# A nanobody against a bacterial CoA-binding domain-containing protein

The starting design was a 116-residue nanobody, modelled against a bacterial CoA-binding domain-containing protein with all three CDRs and part of its framework in contact. Nothing was measured in a lab: the structures and the effect of every edit were computed predictions.

Target sequence: MFNNPGPAAIKALLQRTRSIAVVGLSPHPKRPSHSVARHMQQFGYRVVPVRPMMEEVLGEKAYTSLTELPFPVDIVNVFRAAEHLPQLVEECIRIACPAIWIQQGIVNEEAAQRASQAGLIVVMDRCIYRDYLELMV

Starting design: QVQLQESGGGLVQAGGSLRLSCAASGNTSSIVRTGWYRQAPGKEREFVAGIYVGITNYADSVKGRFTISRDNAKNTVYLQMNSLKPEDTAVYYCAARLAYEIGIYWGQGTQVTVSS

A model of the two together, with the target as the first chain:
């Protein structure tokens, strides 16, 4: 059974994070993925868009997939439907990303367990922007 | 450049305890995550325990029995292994992820053998 880290652990993660790959980052300002990513960018995080068929989002170069990133990231923040999580978890394991953050409303217990048992820190069904406001401000 | 050196392995009876050490040398200030993995004969290497920014996590098979900790002054990470079982028999590897570099640095491994 998967359980999220407690508030102190989530705060520690956000304090040490510098770069966030945002999977499913929409270029449309009204979408939650765009709004959340923009706010995290304003807080000082390097936001790295990961989505196909785009060259740039929020002023940052977009990459087609996690495995194409030419540098490490500290958090993979996911705004994709739960059916995509198993493949994304395998990609996170492959690139040795230390943490995966699955946004509010997206749940896949088996994928979260797979990631946790492979050694990733997993946050699921929480909004990274909201948690930042609660824990860091 | 980081080098990892494991120690503390050996033969122990079931129910016993061992403490593994992973000493890091070189550019150790870049280490952001340290973990323990193990590989039993004929099996794939598996995650055991990790520590990242003070957050610890454990494979279910060792949770409650193993504890990972760090001594920053000695650049050393420990794995305290209690209530050992024969299925814990494996080569244990220390692994480190560095800031700003892709990949994982691995130690050479230390053998742990748990007899019944």
């Amino acid at each position: 059974m998967f359980n999220n880290p407690g508030p102190a652990a989530i705060k520690a993660l956000l304090q040490r994070t510098r770069s966030i790959a945002v999977v499913g980052l929409s270029p449309h300002p009204k979408r939650p993925s765009h709004s959340v990513a923009r706010h995290m960018q304003q807080f000082g995080y390097r936001v790295v868009p990961v989505r196909p068929m785009m060259e740039e989002v929020l002023g940052e170069k977009a990459y087609t997939s996690l495995t194409e990133l030419p540098f490490p990231v500290d958090i993979v923040n996911v705004f994709r439907a739960a059916e995509h999580l198993p493949q994304l978890v395998e990609e996170c394991i492959r690139i040795a990303c230390p943490a995966i953050w699955i946004q509010q409303g997206i749940v896949n217990e088996e994928a979260a367990q797979r990631a946790s048992q492979a050694g990733l820190i997993v946050v699921m069904d929480r909004c990274i922007y909201r948690d930042y406001l609660e824990l860091m401000v | 450049q980081v080098q990892l050196q494991e120690s503390g392995g050996g033969l122990v009876q079931a129910g016993g305890s061992l403490r593994l050490s992973c000493a890091a040398s070189g550019n150790t200030s870049s280490i952001v995550r340290t973990g323990w993995y193990r590989q039993a004969p004929g099996k794939e290497r598996e995650f055991v325990a990790g520590i990242y920014v003070g957050i610890t996590n454990y494979a279910d098979s060792v949770k409650g029995r193993f504890t990972i900790s760090r001594d920053n002054a000695k650049n050393t990470v420990y794995l305290q292994m209690n209530s050992l079982k024969p299925e814990d028999t494996a080569v244990y590897y220390c692994a480190a992820r560095l800031a700003y570099e892709i990949g994982i640095y691995w130690g050479q491994g230390t053998q742990v053998t748990v007899s019944s």

Numbering is sequential along each chain, not by an antibody scheme. In CDR2, Tyr52, Val53 and Ile55 lay against the target helix carrying Ala9, Leu13 and Arg16. Arg33 of CDR1 and Asn57 of CDR2 hydrogen-bonded to the target backbone around Gly119, while framework Phe47 and Asp60 met the helix at target Gln117. In CDR3, Arg97 formed a salt bridge with target Asp74, Ile102 covered the target's Pro70–Pro72 loop, and Ile104 rested on target Ala96.

## The target loops around Pro72, Pro98 and Gly119

Asn57 to Arg with Ile102 to Leu probably left the binder binding far less tightly. Asn57 had hydrogen-bonded to the backbone of target Gly119 and Leu120, and Ile102 had covered target Pro70, Phe71 and Pro72. The variant could not be placed reliably, so neither edit could be singled out.

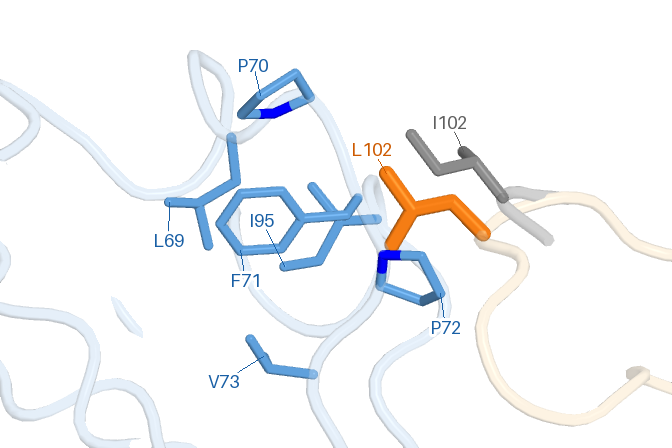
Ile102 to Leu laid onto the earlier pose, with the old side chain gray, the new one orange, and target residues including Pro70, Phe71 and Pro72 blue. In every panel, a dashed line is a polar contact in that particular model; some don't hold up in repeat predictions, and the text doesn't count them.

The variant with Arg33 to Leu and, in CDR3, Tyr100 to Ser looked in prediction neither better nor worse than the working design, which remained the starting one. Leu33 traded a hydrogen bond to target Gly119 for packing against target Pro98, and Ser100 gave up one to target Arg18. Binder Asn57 shifted a backbone bond from target Gly119 to Ser116. The lost bonds seemed dispensable or compensated.

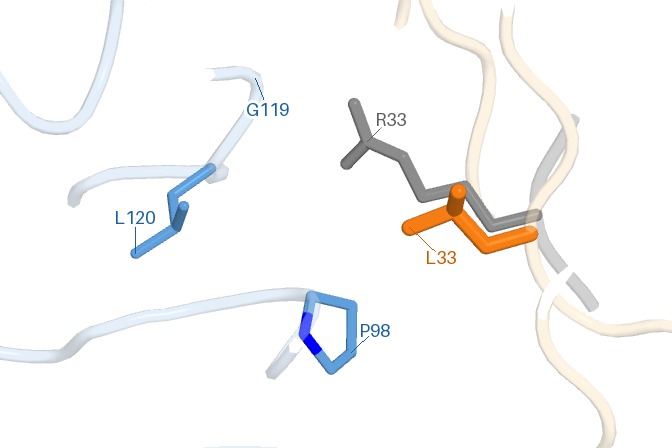
Arg33 to Leu beside target Pro98, Gly119 and Leu120.

With Ala99 to Asp and Ile104 to Leu in place in CDR3, the binder was predicted to outperform the working design, and both edits were kept. Asp99 grazed target Arg16 and Pro72, where alanine had made no lasting contact, and Leu104 stayed on target Ala96. An acid near arginine or a better-fitting hydrophobic shape could have helped.

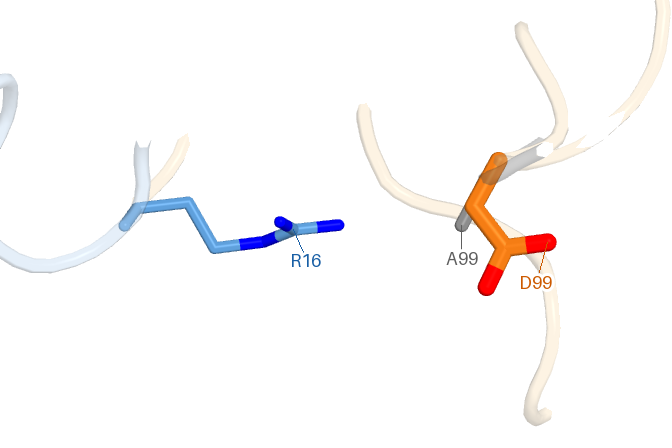
Ala99 to Asp near target Arg16.

The predicted annotation for Asn57 to Asp with Arg97 to Ile was strongly affinity-reducing. No dependable pose emerged. Arg97 had paired with target Asp74 and hydrogen-bonded to the backbone of target Val73 and Ala96, none of which isoleucine can do. Aspartate also lacks the hydrogen-bond donor of asparagine.

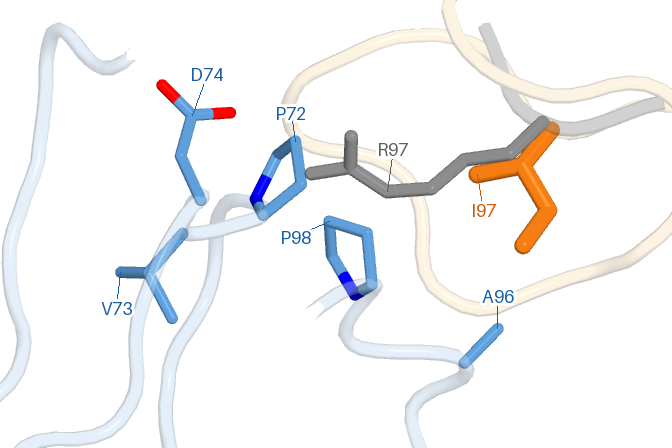
Arg97 to Ile laid onto the earlier pose, by target Val73, Asp74 and Ala96.

Arg33 to Lys with Tyr52 to Phe yielded a binder expected to grip more firmly, and it became the working design. Lys33 kept the bond to the target's Gly119 backbone. Phe52 retained target Arg16, Pro98 and Ile121 and added Leu13, suggesting that this largely nonpolar patch suited a ring without a hydroxyl. Elsewhere, binder Gly103 gained a backbone-to-backbone hydrogen bond with target Ile95, while binder Arg97 lost its bond to target Ala96.

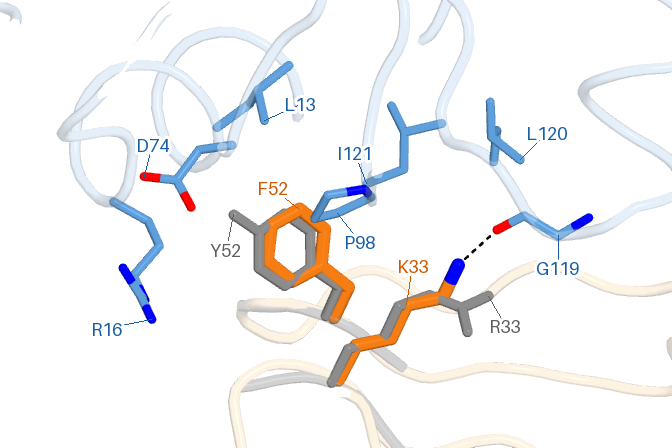
Tyr52 to Phe and Arg33 to Lys among target Leu13, Arg16, Pro98 and Gly119.

What Lys33 to Gln with Tyr58 to Ser did to predicted binding was reduce it sharply. Gln33 leaned on target Pro98 instead of bonding to Gly119, and CDR2 position 58 only brushed target Gln117 either way. CDR3 lost its bonds to the backbone of target Val73 and Ile95. Since Leu33 had earlier dropped the Gly119 bond harmlessly, that loss alone was an unlikely explanation.

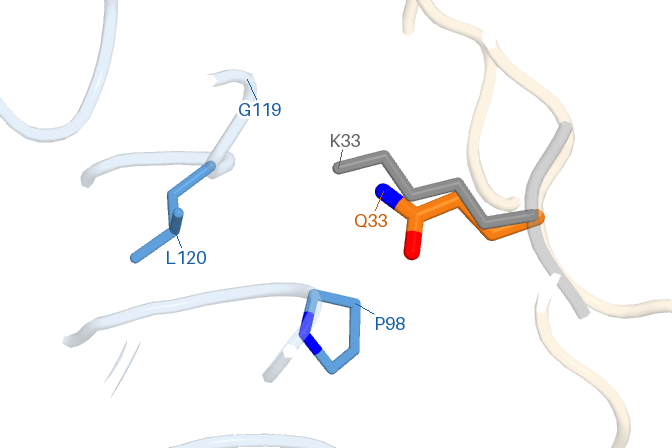
Lys33 to Gln beside target Pro98, Gly119 and Leu120.

## CDR3 beside target Ile95

Ile102 to Leu with Gly103 to Arg probably made the binder hold the target far less tightly. Ile102 had bridged the target's Pro70–Pro72 loop and Ile95, next to the backbone bond made by binder Gly103. A long side chain in place of glycine may have crowded that close approach, though no trustworthy pose was available to show it.

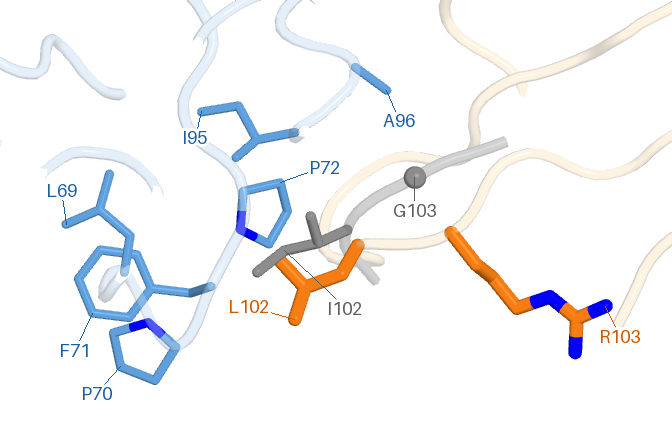
Ile102 to Leu and Gly103 to Arg with target Pro70, Phe71, Pro72 and Ile95.

The Asn57 to Asp and Gly103 to Glu variant looked like a far worse binder in prediction, and its placement was uncertain. Both original residues had hydrogen-bonded to target backbone, at Gly119 and Ile95 respectively. Carboxylates are poor partners for backbone carbonyls, so either edit could have been responsible.

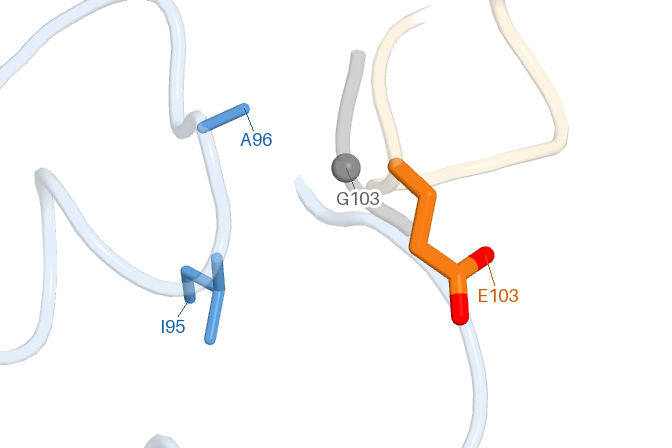
Gly103 to Glu laid onto the earlier pose, by target Ile95 and Ala96.

## CDR2 and the target helix from Ala9 to Arg16

With Ile55 to Met and Asn57 to His in place, the binder was computed to underperform the working design by a wide margin. Met55 kept the contacts with target Ala9 and Ile121, but His57 lost the bond to target Gly119 and merely skimmed nearby residues. CDR3 also let go of target Ile95. The contacts pointed more toward histidine, without isolating it.

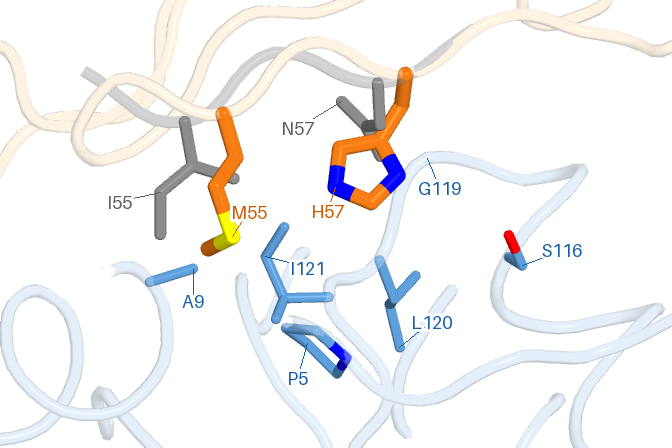
Asn57 to His and Ile55 to Met near target Ala9, Gly119 and Ile121.

For Val53 to Arg with Tyr100 to Ile, the computed annotation was affinity-reducing. Val53 had rested on target Ala12 and Arg16. Arg53 hydrogen-bonded to target Arg16 and paired with Asp74, but came close to the like charge of target Arg18. Binder Asp60 lost hydrogen bonds to target Gln113 and Gln117, and position 100 remained marginal. Repulsion and the lost framework bonds may have outweighed the gains.

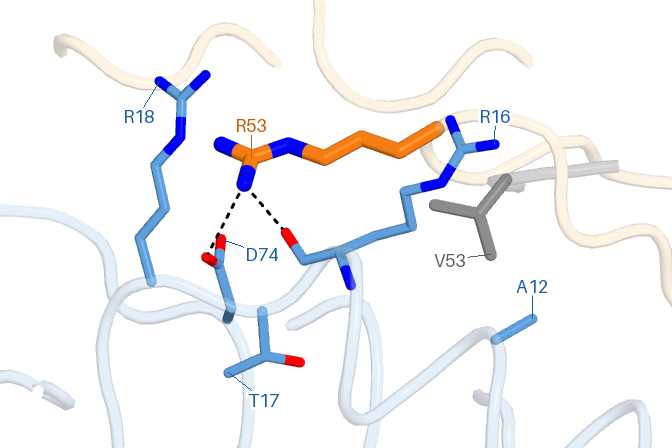
Val53 to Arg with target Ala12, Arg16, Arg18 and Asp74.

Phe52 to Tyr with Leu104 to Ile, both reversions, yielded a binder predicted to grip less firmly. Tyr52 kept target Pro98 and Ile121 but lost Leu13 and Arg16. Ile104 still met target Ala96, yet CDR3 lost its hold on target Ile95. This supported keeping Phe52 and Leu104, without separating their contributions.

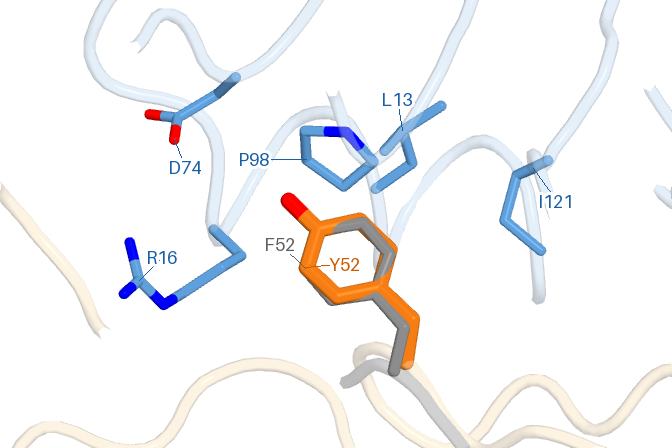
Phe52 to Tyr among target Leu13, Arg16, Pro98 and Ile121.

What Ile55 to Glu with Glu101 to Asp did to modelled binding was weaken it greatly, leaving no reliable pose. Ile55 had sat against target Ala9 and Ile121, whereas Glu101 in CDR3 had scarcely reached target Pro72. A charge placed on that nonpolar surface seemed the likelier cause.

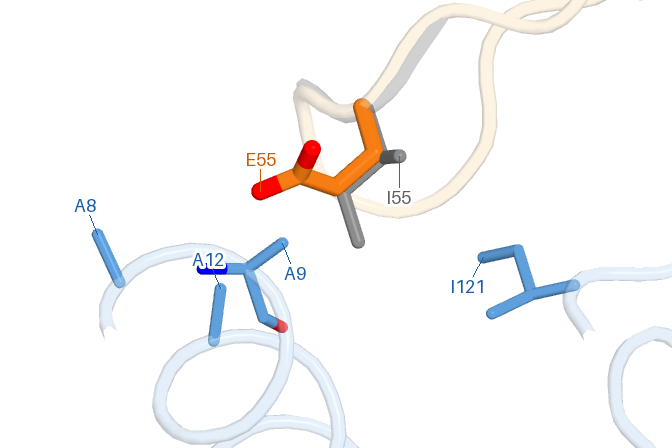
Ile55 to Glu laid onto the earlier pose, by target Ala9, Ala12 and Ile121.

## The surface around target Ala96 and Pro98

Lys33 to His with Arg97 to Phe probably left binding much looser. The complex could not be modelled with confidence. The edits removed two long, positively charged side chains that had reached the target backbone at Gly119 and Val73, and phenylalanine could not replace the salt bridge to target Asp74.

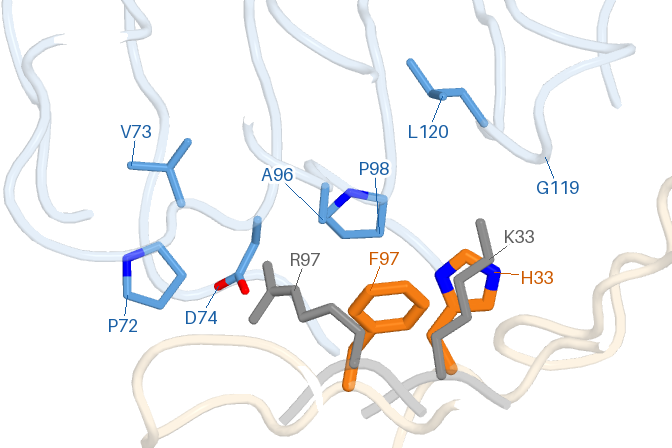
Arg97 to Phe and Lys33 to His with target Val73, Asp74, Pro98 and Gly119.

The Phe52 to Val and Glu101 to Val variant looked, as modelled, like a worse binder than the working design. Val52 made no consistent contact where the ring had spanned target Leu13, Arg16, Pro98 and Ile121. Position 101 stayed at the fringe of target Pro72, so the shorter reach at 52 was the more plausible cause.

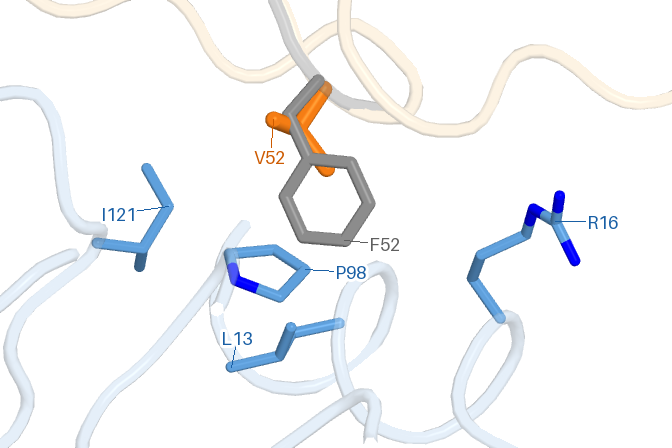
Phe52 to Val facing target Leu13, Arg16, Pro98 and Ile121.

With Asp99 to Ala and Leu104 to Ala in place, the binder was predicted to fall far short of the working design. Position 99 grazed target Pro72 as before, but Ala104 no longer reached target Ala96, and binder Ile102 and Gly103 both lost target Ile95. Leucine's bulk may have helped seat the loop, although a role for Asp99 could not be excluded.

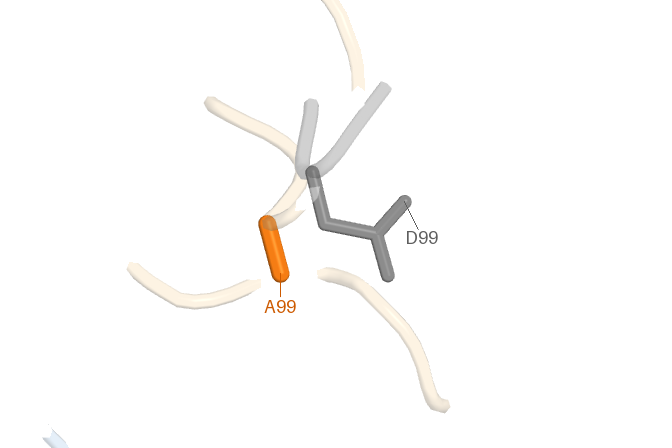
Asp99 to Ala, with no target residue near enough to be drawn.

Arg97 to Leu with Leu104 to Phe was annotated, by prediction, as strongly affinity-reducing. No pose could be trusted. Leucine might have mimicked arginine's packing against target Ala96 and Pro98, but not its polar bonds to target Val73 and Asp74. Phe104 may also have been too large for its place on target Ala96.

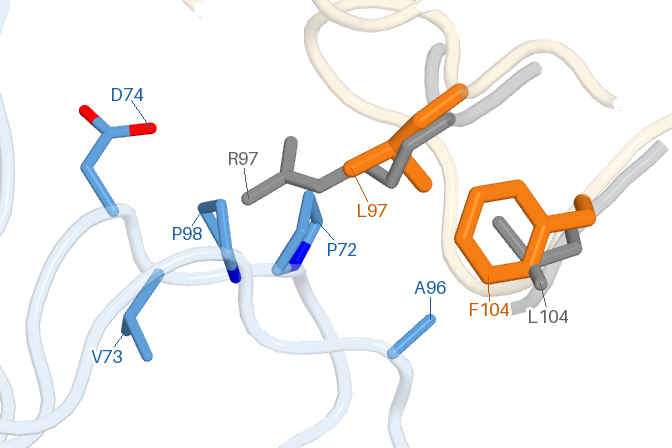
Arg97 to Leu and Leu104 to Phe by target Val73, Asp74, Ala96 and Pro98.

Gly103 to Pro with Leu104 to Phe yielded a binder expected to grip far less firmly, again without a settled pose. Proline restricts the backbone and has no amide hydrogen, so it could have disrupted the bond to target Ile95. The effect of a ring against target Ala96 remained unseparated.

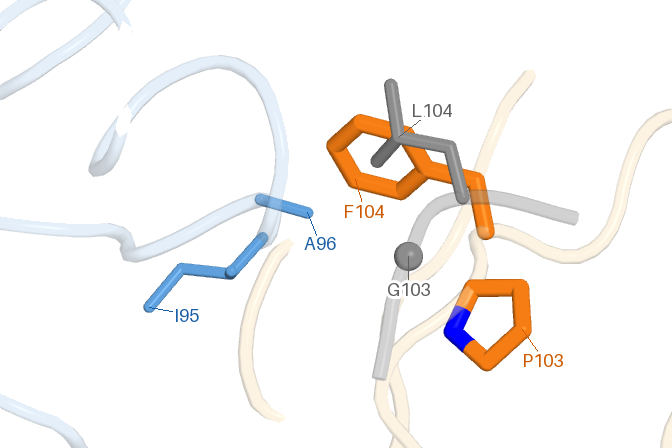
Leu104 to Phe and Gly103 to Pro beside target Ile95 and Ala96.

## CDR2 at target Ala9 and Gln117

What Ile55 to Leu with Ala59 to Leu did to predicted binding was improve it, and both edits were kept. Leu55 held target Ala9 but no longer met Ile121. Leu59 lay against target Gln117, which alanine had hardly reached. The added packing on that helix was a plausible source of the gain, though neither edit was tried alone.

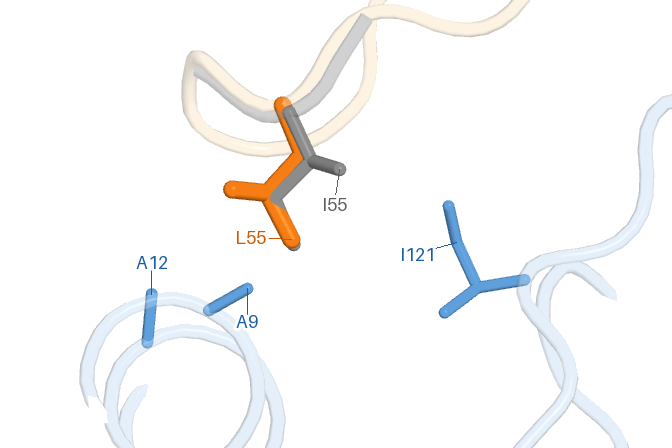
Ile55 to Leu near target Ala9, Ala12 and Ile121.

## The whole interface

That variant was the best overall, with a confidently modelled interface and predicted binding far better than at the start. It carried Arg33 to Lys, Tyr52 to Phe, Ile55 to Leu, Ala59 to Leu, Ala99 to Asp and Ile104 to Leu.

Final design: QVQLQESGGGLVQAGGSLRLSCAASGNTSSIVKTGWYRQAPGKEREFVAGIFVGLTNYLDSVKGRFTISRDNAKNTVYLQMNSLKPEDTAVYYCAARLDYEIGLYWGQGTQVTVSS

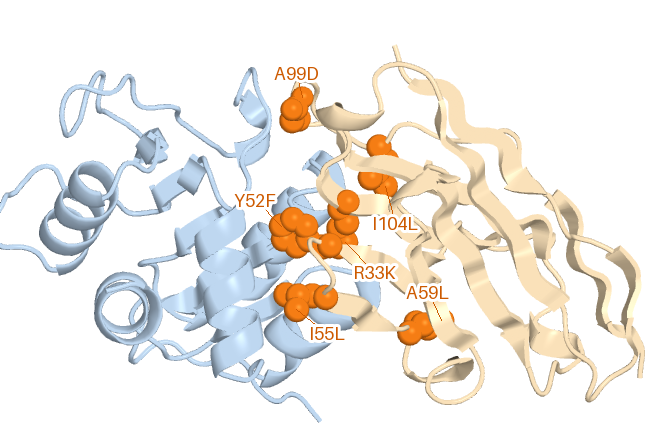
The final complex, with the target pale blue, the binder pale orange, and side chains that differ from the start as orange spheres.

Because edits came in pairs, preferences at single positions are inferences. The predictions favored a binder that hydrogen-bonded to exposed target backbone: Arg97 to target Val73, with a salt bridge to Asp74; Asn57 and Lys33 to target Gly119; and Gly103 to target Ile95. Framework Asp60 added bonds to target Gln113 and Gln117.

Around those bonds, they favored well-sized nonpolar side chains: Phe52 across target Leu13, Arg16 and Pro98, Val53 on target Arg16, Phe47 on target Ala118 and Gly119, and Ile102 on the target's Pro70–Pro72 loop. Leucines at binder positions 55, 59 and 104 suited target Ala9, Gln117 and Ala96 respectively.

The predictions disfavored every variant that replaced Asn57, Arg97, Ile102 or Gly103, as well as those that shrank positions 52 or 104 or put a charge at 53 or 55. New salt bridges from binder Asp99 or Arg53 appeared in variants that fared worse, so added charge pairs did not seem to repay the loss of existing hydrogen bonds and close packing.